The starting design is a nanobody that sits against helices from both ends of its target, tRNA-specific adenosine deaminase. Every structure and binding outcome described here comes from prediction, not measurement.

Target sequence: MDDAFYMREALAEARLALSCGEIPVGAVVACGDRIIGRGHNTRSLGNSPLGHAELNALSDAAKKINSWRFDDCHIYVTLEPCVMCSGALVQCRVGRIVFGAEDPKAGGCASLYEIPHDPRMSHRCEVTGGVLAAECAELLRKFFEARRKTR

Starting nanobody: QVQLVESGGGMVQPGGSLRLSCAASGFTSNINLMSWVRRAPGKGPEWVSTINLDDGDTSYADSVKGRFTISRDNAKNTLYLQMNSLKPEDTALYYCTAVEFPEEGYDVEAKAYWGQGTQVTVSS

Folding the sequences together gives this model.
């Protein structure tokens, strides 16, 4: 399975978030040729500051493999991880971070910072951006445009 | 209140067709998106299809592209999902959802409404 396949799975999670009225960001955790965790953005539970797709996907995966380390796993997320999630991915020892759209305002992997490549960090993740970037960005753009049209 | 009631589910053999309906009532002008979401036995929810009520733009999960068609009858306020070439893996409880985008404001969140679901079973 290639990066586009897994990013399309992350996009399906993003569209599930949209169907729940959430900002449409989705993520999947892949190990080998298997998806072991899925997550999307969540705000409806009153704990929205930490309800990011990446963290939800990691938590789902951790339950399935009974581990906190993801050295041989890749995470696919439709929007560049923020500073918080970039740090979490490093702490979980994720092998590779793959993201879709860049986040110039809040991105911690390639935009504001390069946290997964910072030599001061205890672990470094591989980072690949731009996978299905146009489709990932379009979904977010349409979500925020729909909000503006309601007056 | 916004209410969504699904119907049209049932049992069908592989290769068959079904048309799901979602009767909507209580909609405000702020309801801009409707979707179908399904839940297979022992699995979490899976997005199937979305229609934007403002411009009619549609989207589909890869697993259903070319087989399923989402549509809406504005006069009857009813959402449809035409399902062709059905497979055993399409077996699930199918939910209709609608998203209300409130007036622009920093403290106002989008709100989702769900129906009770209609069961689709594909088996020989």
């Amino acid at each position: 399975m290639d990066d586009a396949f897994y990013m399309r799975e992350a996009l399906a999670e993003a569209r599930l978030a949209l169907s729940c009225g959430e900002i449409p960001v989705g993520a999947v955790v892949a190990c080998g040729d298997r998806i072991i965790g899925r997550g999307h953005n969540t705000r409806s539970l009153g704990n929205s500051p930490l309800g990011h797709a990446e963290l939800n996907a990691l938590s789902d995966a951790a339950k399935k493999i009974n581990s906190w380390r993801f050295d041989d796993c890749h995470i696919y997320v439709t929007l560049e991880p923020c500073v918080m999630c970039s740090g979490a991915l490093v702490q979980c020892r994720v092998g590779r971070i793959v993201f879709g759209a860049e986040d110039p305002k809040a991105g911690g992997c390639a935009s504001l910072y390069e946290i997964p490549h910072d030599p001061r960090m205890s672990h470094r993740c591989e980072v690949t951006g731009g996978v299905l970037a146009a489709e990932c960005a379009e979904l977010l753009r349409k979500f925020f445009e729909a909000r503006r049209k309601t007056r | 209140q916004v209410q969504l009631v699904e119907s049209g589910g049932g049992m069908v053999q592989p290769g068959g067709s079904l048309r799901l309906s979602c009767a909507a009532s209580g909609f405000t002008s702020n309801i801009n998106l409707m979707s179908w979401v399904r839940r297979a036995p022992g699995k979490g929810p899976e997005w199937v299809s979305t229609i934007n009520l403002d411009d009619g733009d549609t989207s589909y999960a890869d697993s259903v592209k070319g087989r399923f068609t989402i549509s809406r009858d504005n006069a009857k306020n009813t959402l449809y999902l035409q399902m062709n070439s059905l497979k055993p893996e399409d077996t699930a409880l199918y939910y209709c959802t609608a998203v209300e985008f409130p007036e622009e404001g920093y403290d106002v969140e989008a709100k989702a409404y769900w129906g009770q679901g209609t069961q689709v079973t594909v088996s020989s």

Residues are numbered sequentially along each chain, not by an antibody scheme. The binder's framework residues Val37, Pro45 and Trp47 cover target Leu16, while its CDR3 loop lays Val99, Ala110 and Ala112 along target Ser19 to Gly21. Also in CDR3, Phe101 rests on target Phe143, Ala146, Arg147 and Thr150. Binder Ser35 and Ser59 hydrogen-bond to target Ser19 and Arg15, respectively, and binder Asp57 pairs with target Lys142.

## Trial 1: Phe101 and Ala110

With histidine in place of Phe101 and valine in place of Ala110, the binder is predicted to fall far short of the starting design. His101 keeps none of the phenylalanine's contacts, including its backbone hydrogen bond to target Thr150. Val110 reaches target Phe143, and the pose shifts. Losing the nonpolar ring is the likelier cause, though neither replacement is tested alone.

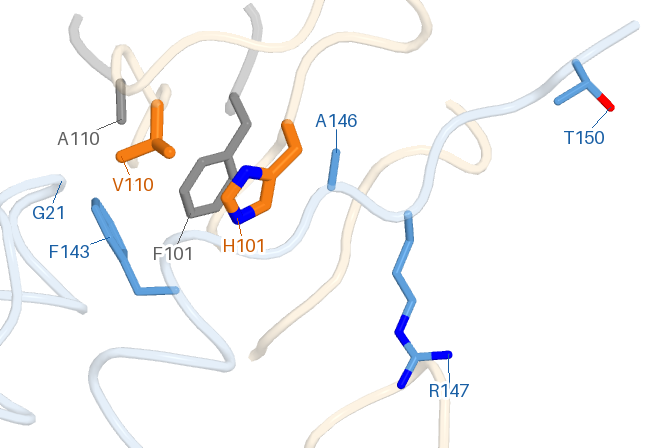
Histidine replaces Phe101 and valine replaces Ala110 near target Gly21, Phe143, Ala146, Arg147 and Thr150, with old side chains gray, new ones orange and target residues blue. Here and below, any dashes link polar atoms that lie close in one sampled model; the discussion ignores those that don't recur across predictions.

## Trial 2: Gly105

Once aspartate stands in place of Gly105, predicted affinity is about unchanged. This CDR3 position only grazes target Arg147 with either residue, and the new carboxylate forms no salt bridge. Glycine stays.

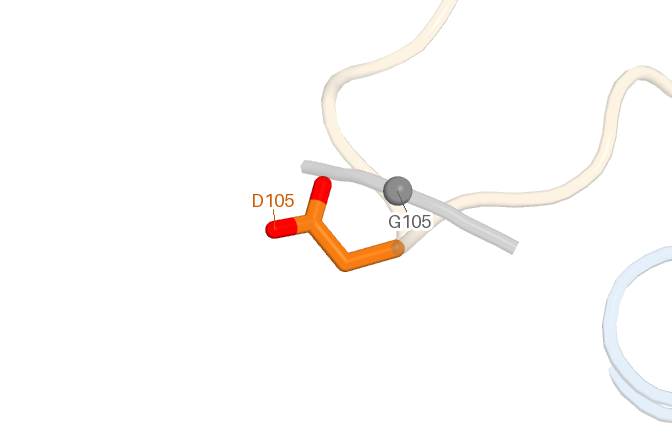
Aspartate replaces Gly105, with no target residue near enough to draw.

## Trial 3: Ala112

With leucine in place of Ala112, the complex is predicted to form far less readily. Alanine's methyl group lies against target Cys20, whereas the leucine variant cannot be placed on the target with confidence. The site may lack room for a larger side chain.

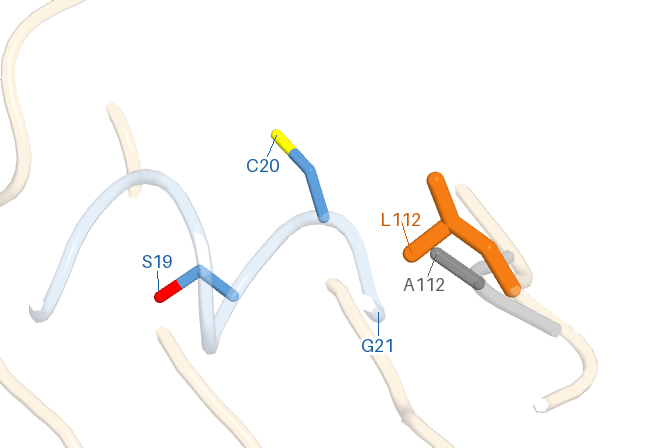
Leucine replaces Ala112 beside target Ser19, Cys20 and Gly21.

## Trial 4: Asn32 and Pro102

For the variant with glycine in place of Asn32 and threonine in place of Pro102, modelled binding is worse. Gly32, in CDR1, gives up faint contact with target Ala146 and Thr150, and the binder's backbone at 101 and 102 stops hydrogen-bonding to that threonine. Adding glycine and removing proline could each loosen a loop, so the cause is unresolved.

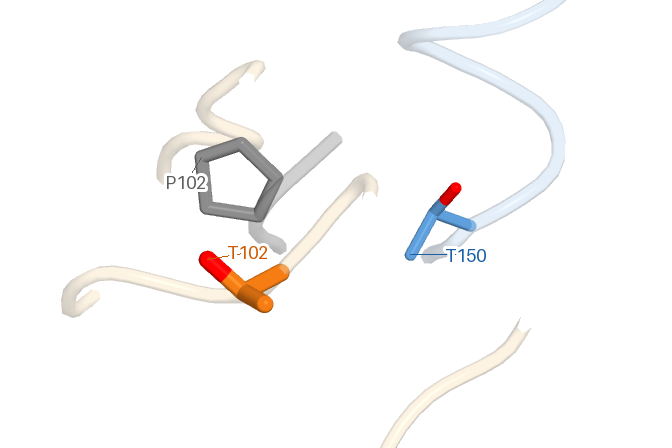
Threonine replaces Pro102 near target Thr150.

## Trial 5: Asn32 and Tyr106

As long as it carries methionine in place of Asn32 and glycine in place of Tyr106, the binder is expected to outbind the starting design. Methionine settles on target Ala146, a nonpolar partner that asparagine only brushed. CDR3 position 106 has no lasting contact before or after. Elsewhere, binder Trp114 trades contact with target Cys20 for a hydrogen bond to the backbone of target Ser19. Neither replacement can be credited alone, and both enter the best design so far.

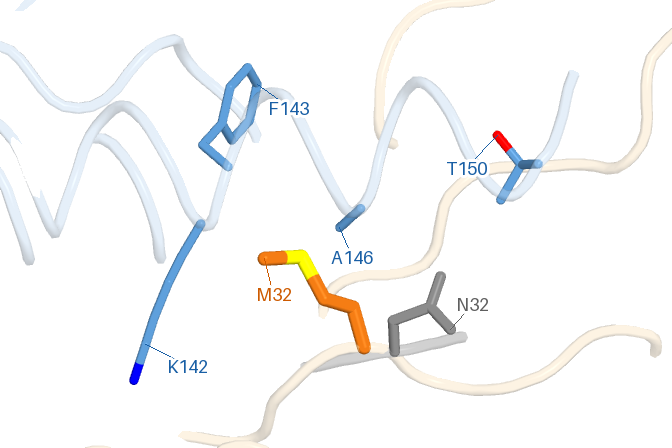
Methionine replaces Asn32 near target Lys142, Phe143, Ala146 and Thr150.

## Trial 6: Pro102

Once isoleucine is in place of Pro102, computed affinity is higher. Both residues merely skim target Thr150, but binder Val108 gains contact with that threonine and a backbone hydrogen bond to target Arg147. The benefit may therefore be indirect, through a resettling of CDR3. Ile102 is carried forward.

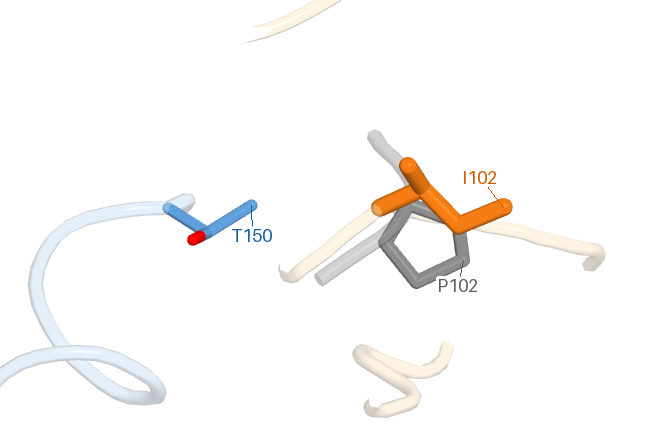
Isoleucine replaces Pro102 beside target Thr150.

## Trial 7: Asp57

With serine in place of Asp57, the modelled complex forms about as readily as with the best design so far. This CDR2 position loses its salt bridge to target Lys142, keeping only a glancing contact. The bridge appears dispensable, perhaps because binder Asp55 also pairs with that lysine. Aspartate stays.

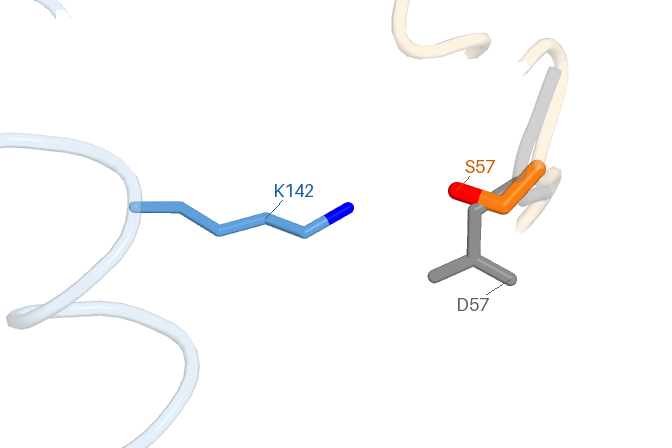
Serine replaces Asp57 near target Lys142.

## Trial 8: Ala112

For the variant with tryptophan in place of Ala112, predicted binding is far worse. The indole touches target Gly21 as well as Cys20, so lack of contact is not the explanation. Taken with the leucine result, this suggests that the binder needs a small residue here to sit close to the helix end.

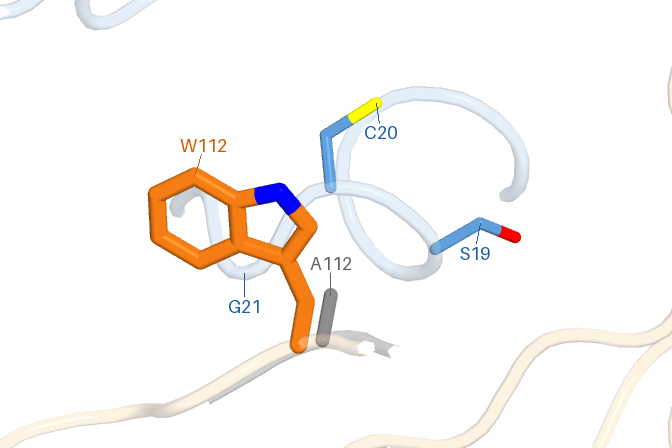
Tryptophan replaces Ala112 beside target Ser19, Cys20 and Gly21.

## Trial 9: Met32 and Val108

With lysine in place of Met32 and threonine in place of Val108, the binder is expected to underperform the best design so far. Thr108 preserves valine's contacts with target Arg147 and Thr150, but Lys32 leaves target Ala146. Salt bridges from binder Asp55 and Asp62 to target Lys142 and Arg8 also disappear. A charge at a nonpolar contact is a plausible, though unisolated, cause.

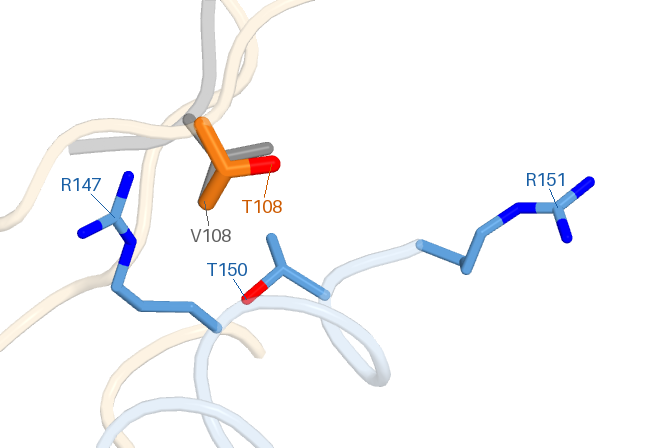
Threonine replaces Val108 near target Arg147, Thr150 and Arg151.

## Trial 10: Phe101 and Glu103

Once aspartate is in place of Phe101 and glutamine in place of Glu103, predicted affinity is far lower. Asp101 retains only target Arg147 from the patch the ring covered, and the pose shifts. Position 103 remains peripheral. As in the first trial, the result points to the missing ring without isolating it.

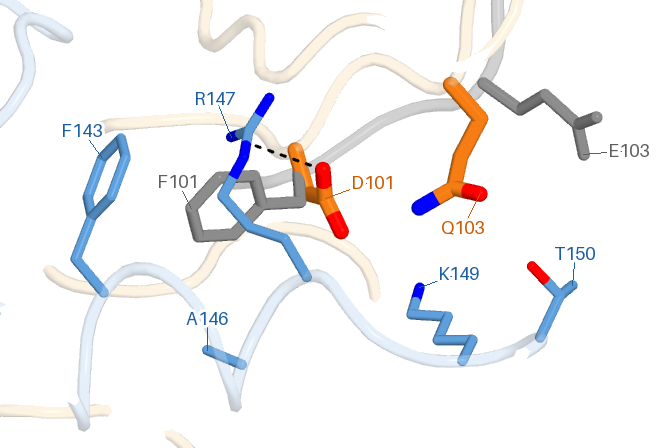
Aspartate replaces Phe101 and glutamine replaces Glu103 near target Phe143, Ala146, Arg147, Lys149 and Thr150.

## Trial 11: Asp107

With glutamate in place of Asp107, the complex is predicted to form about as readily. Aspartate makes no stable contact from this CDR3 position, and the longer glutamate just reaches target Arg151, apparently too loosely to matter. The replacement is not kept.

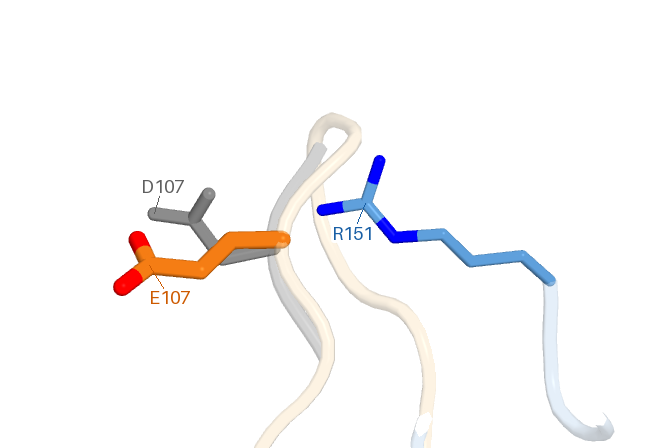
Glutamate replaces Asp107 near target Arg151.

## Trial 12: Val99

For the variant with threonine in place of Val99, computed binding is far worse. Valine lies against target Ser19, while the similarly shaped threonine hydrogen-bonds to the backbone of target Leu18. Binder Thr97 gains a hydrogen bond to target Ser19, and binder Val108 loses contact with target Thr150. The new bonds may not repay the cost of stripping water from a hydroxyl, though the contacts hardly explain so large a loss.

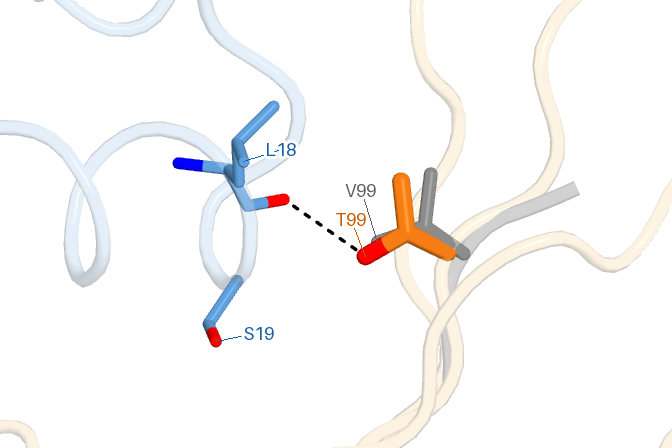
Threonine replaces Val99 beside target Leu18 and Ser19.

## Trial 13: Ile102

With leucine in place of Ile102, the binder is predicted to track the best design so far closely. Each isomer only brushes target Thr150, so the position of the branch seems unimportant. Isoleucine stays.

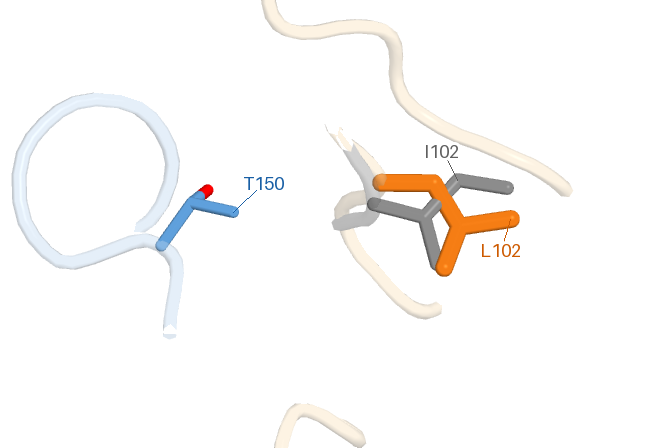
Leucine replaces Ile102 beside target Thr150.

## Trial 14: Ser59

Once tryptophan is in place of Ser59, expected affinity is lower. This CDR2 serine hydrogen-bonds to target Arg15, whereas the indole simply leans on it. Bulk appears to be a poor substitute for a polar partner to the arginine.

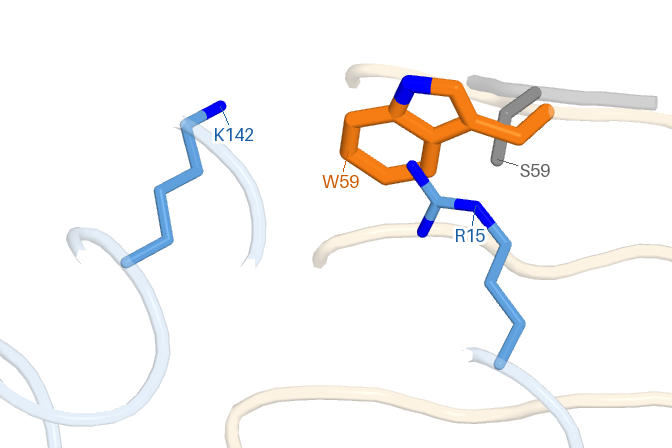
Tryptophan replaces Ser59 near target Arg15 and Lys142.

## Trial 15: Ser59

With aspartate in place of Ser59, the modelled complex forms about as readily. The hydrogen bond to target Arg15 becomes a salt bridge, but the carboxylate also lies near target Glu135. Attraction and repulsion may roughly cancel. Serine stays.

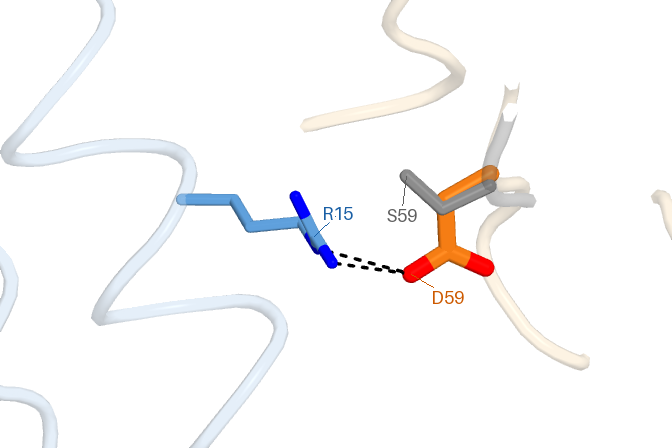
Aspartate replaces Ser59 beside target Arg15.

## Trial 16: Asp55

For the variant with lysine in place of Asp55, predicted binding is worse. Reversing this CDR2 charge removes the salt bridge to target Lys142, and the new lysine finds no steady partner. Binder Asp62 also loses its bridge to target Arg8. Poorer charge matching probably accounts for the decline.

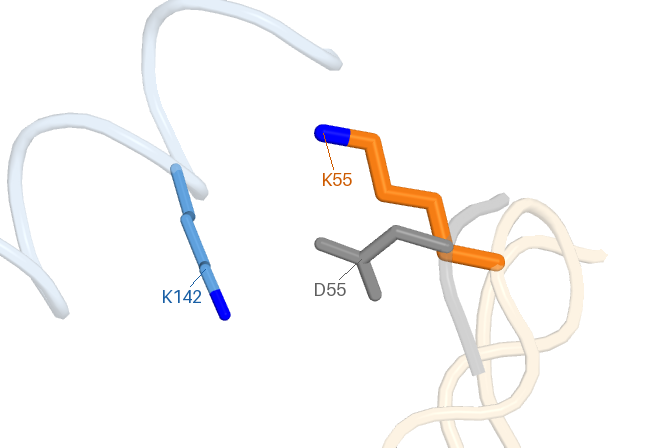
Lysine replaces Asp55 near target Lys142.

## Trial 17: Leu33

As long as phenylalanine stands in place of Leu33, the binder is predicted to outbind the best design so far. From CDR1, the ring keeps leucine's contact with target Leu18 and extends to target Phe143 and Ala146, spanning both helices. This broader nonpolar contact seems to outweigh the lost salt bridges of binder Asp57 and Asp62 and the approach of binder Asp54 to like-charged target Glu145. Phe33 is carried forward.

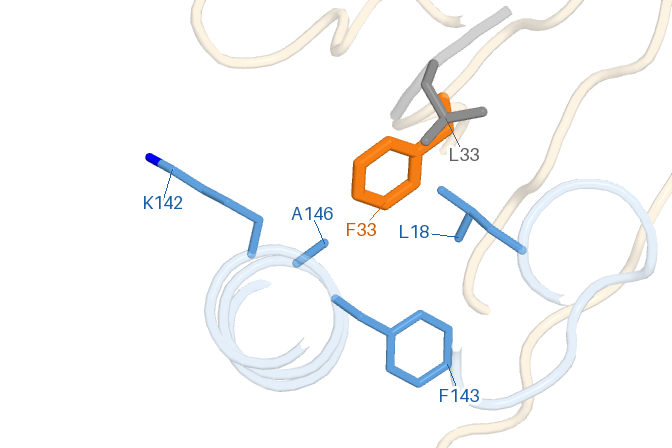
Phenylalanine replaces Leu33 near target Leu18, Lys142, Phe143 and Ala146.

## Trial 18: Glu103

Once tryptophan is in place of Glu103, computed affinity is essentially unchanged. Although very different, both side chains only graze target Thr150 and Arg151, which suggests a tolerant position at the rim. Glutamate stays.

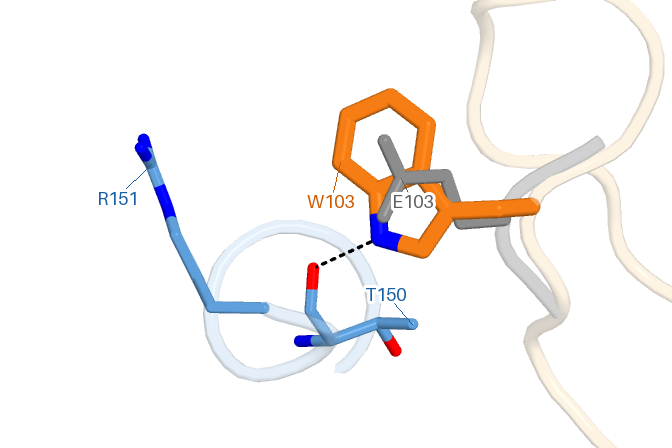
Tryptophan replaces Glu103 near target Thr150 and Arg151.

## The resulting design

The best design overall has methionine in place of Asn32, phenylalanine in place of Leu33, isoleucine in place of Pro102 and glycine in place of Tyr106. It is predicted to bind far better than the starting design, with a confidently modelled interface.

Final sequence: QVQLVESGGGMVQPGGSLRLSCAASGFTSNIMFMSWVRRAPGKGPEWVSTINLDDGDTSYADSVKGRFTISRDNAKNTLYLQMNSLKPEDTALYYCTAVEFIEEGGDVEAKAYWGQGTQVTVSS

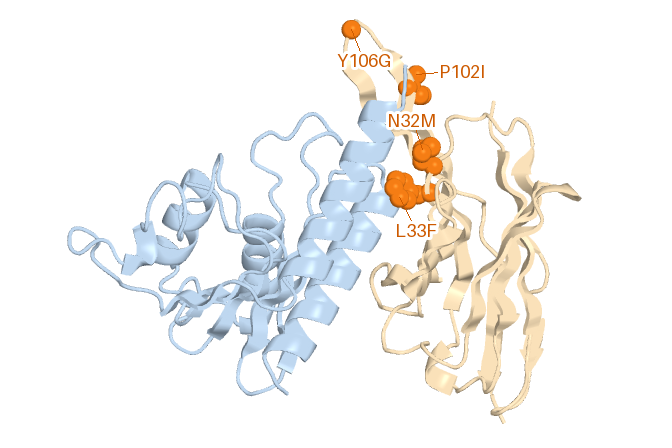
The whole final complex shows the target in pale blue and the binder in pale orange, with side chains that differ from the start as orange spheres.

## What this target wants

The predictions favor broad nonpolar cover of the patch around target Leu18, Phe143 and Ala146, supplied by binder Phe33 and Phe101 with Met32 alongside. An aliphatic residue at binder position 102 appears to help Val108 meet target Arg147 and Thr150. The framework contacts with target Leu16 and the hydrogen bond from binder Ser35 persist but are untested.

Among the binder's polar positions, the models favor aspartate at 55, facing target Lys142, and a small polar residue at 59, facing target Arg15. The replacements tried at 57, 105 and 107, and tryptophan at 103, make little predicted difference.

Near target Ser19 to Gly21, the predictions favor a close nonpolar fit from binder Val99 and Ala112. The changes they disfavor in the binder are bulk at 112 or 59, a hydroxyl at 99, a positive charge at 55 and, judging only from paired replacements, lysine at 32 or a polar substitute for Phe101.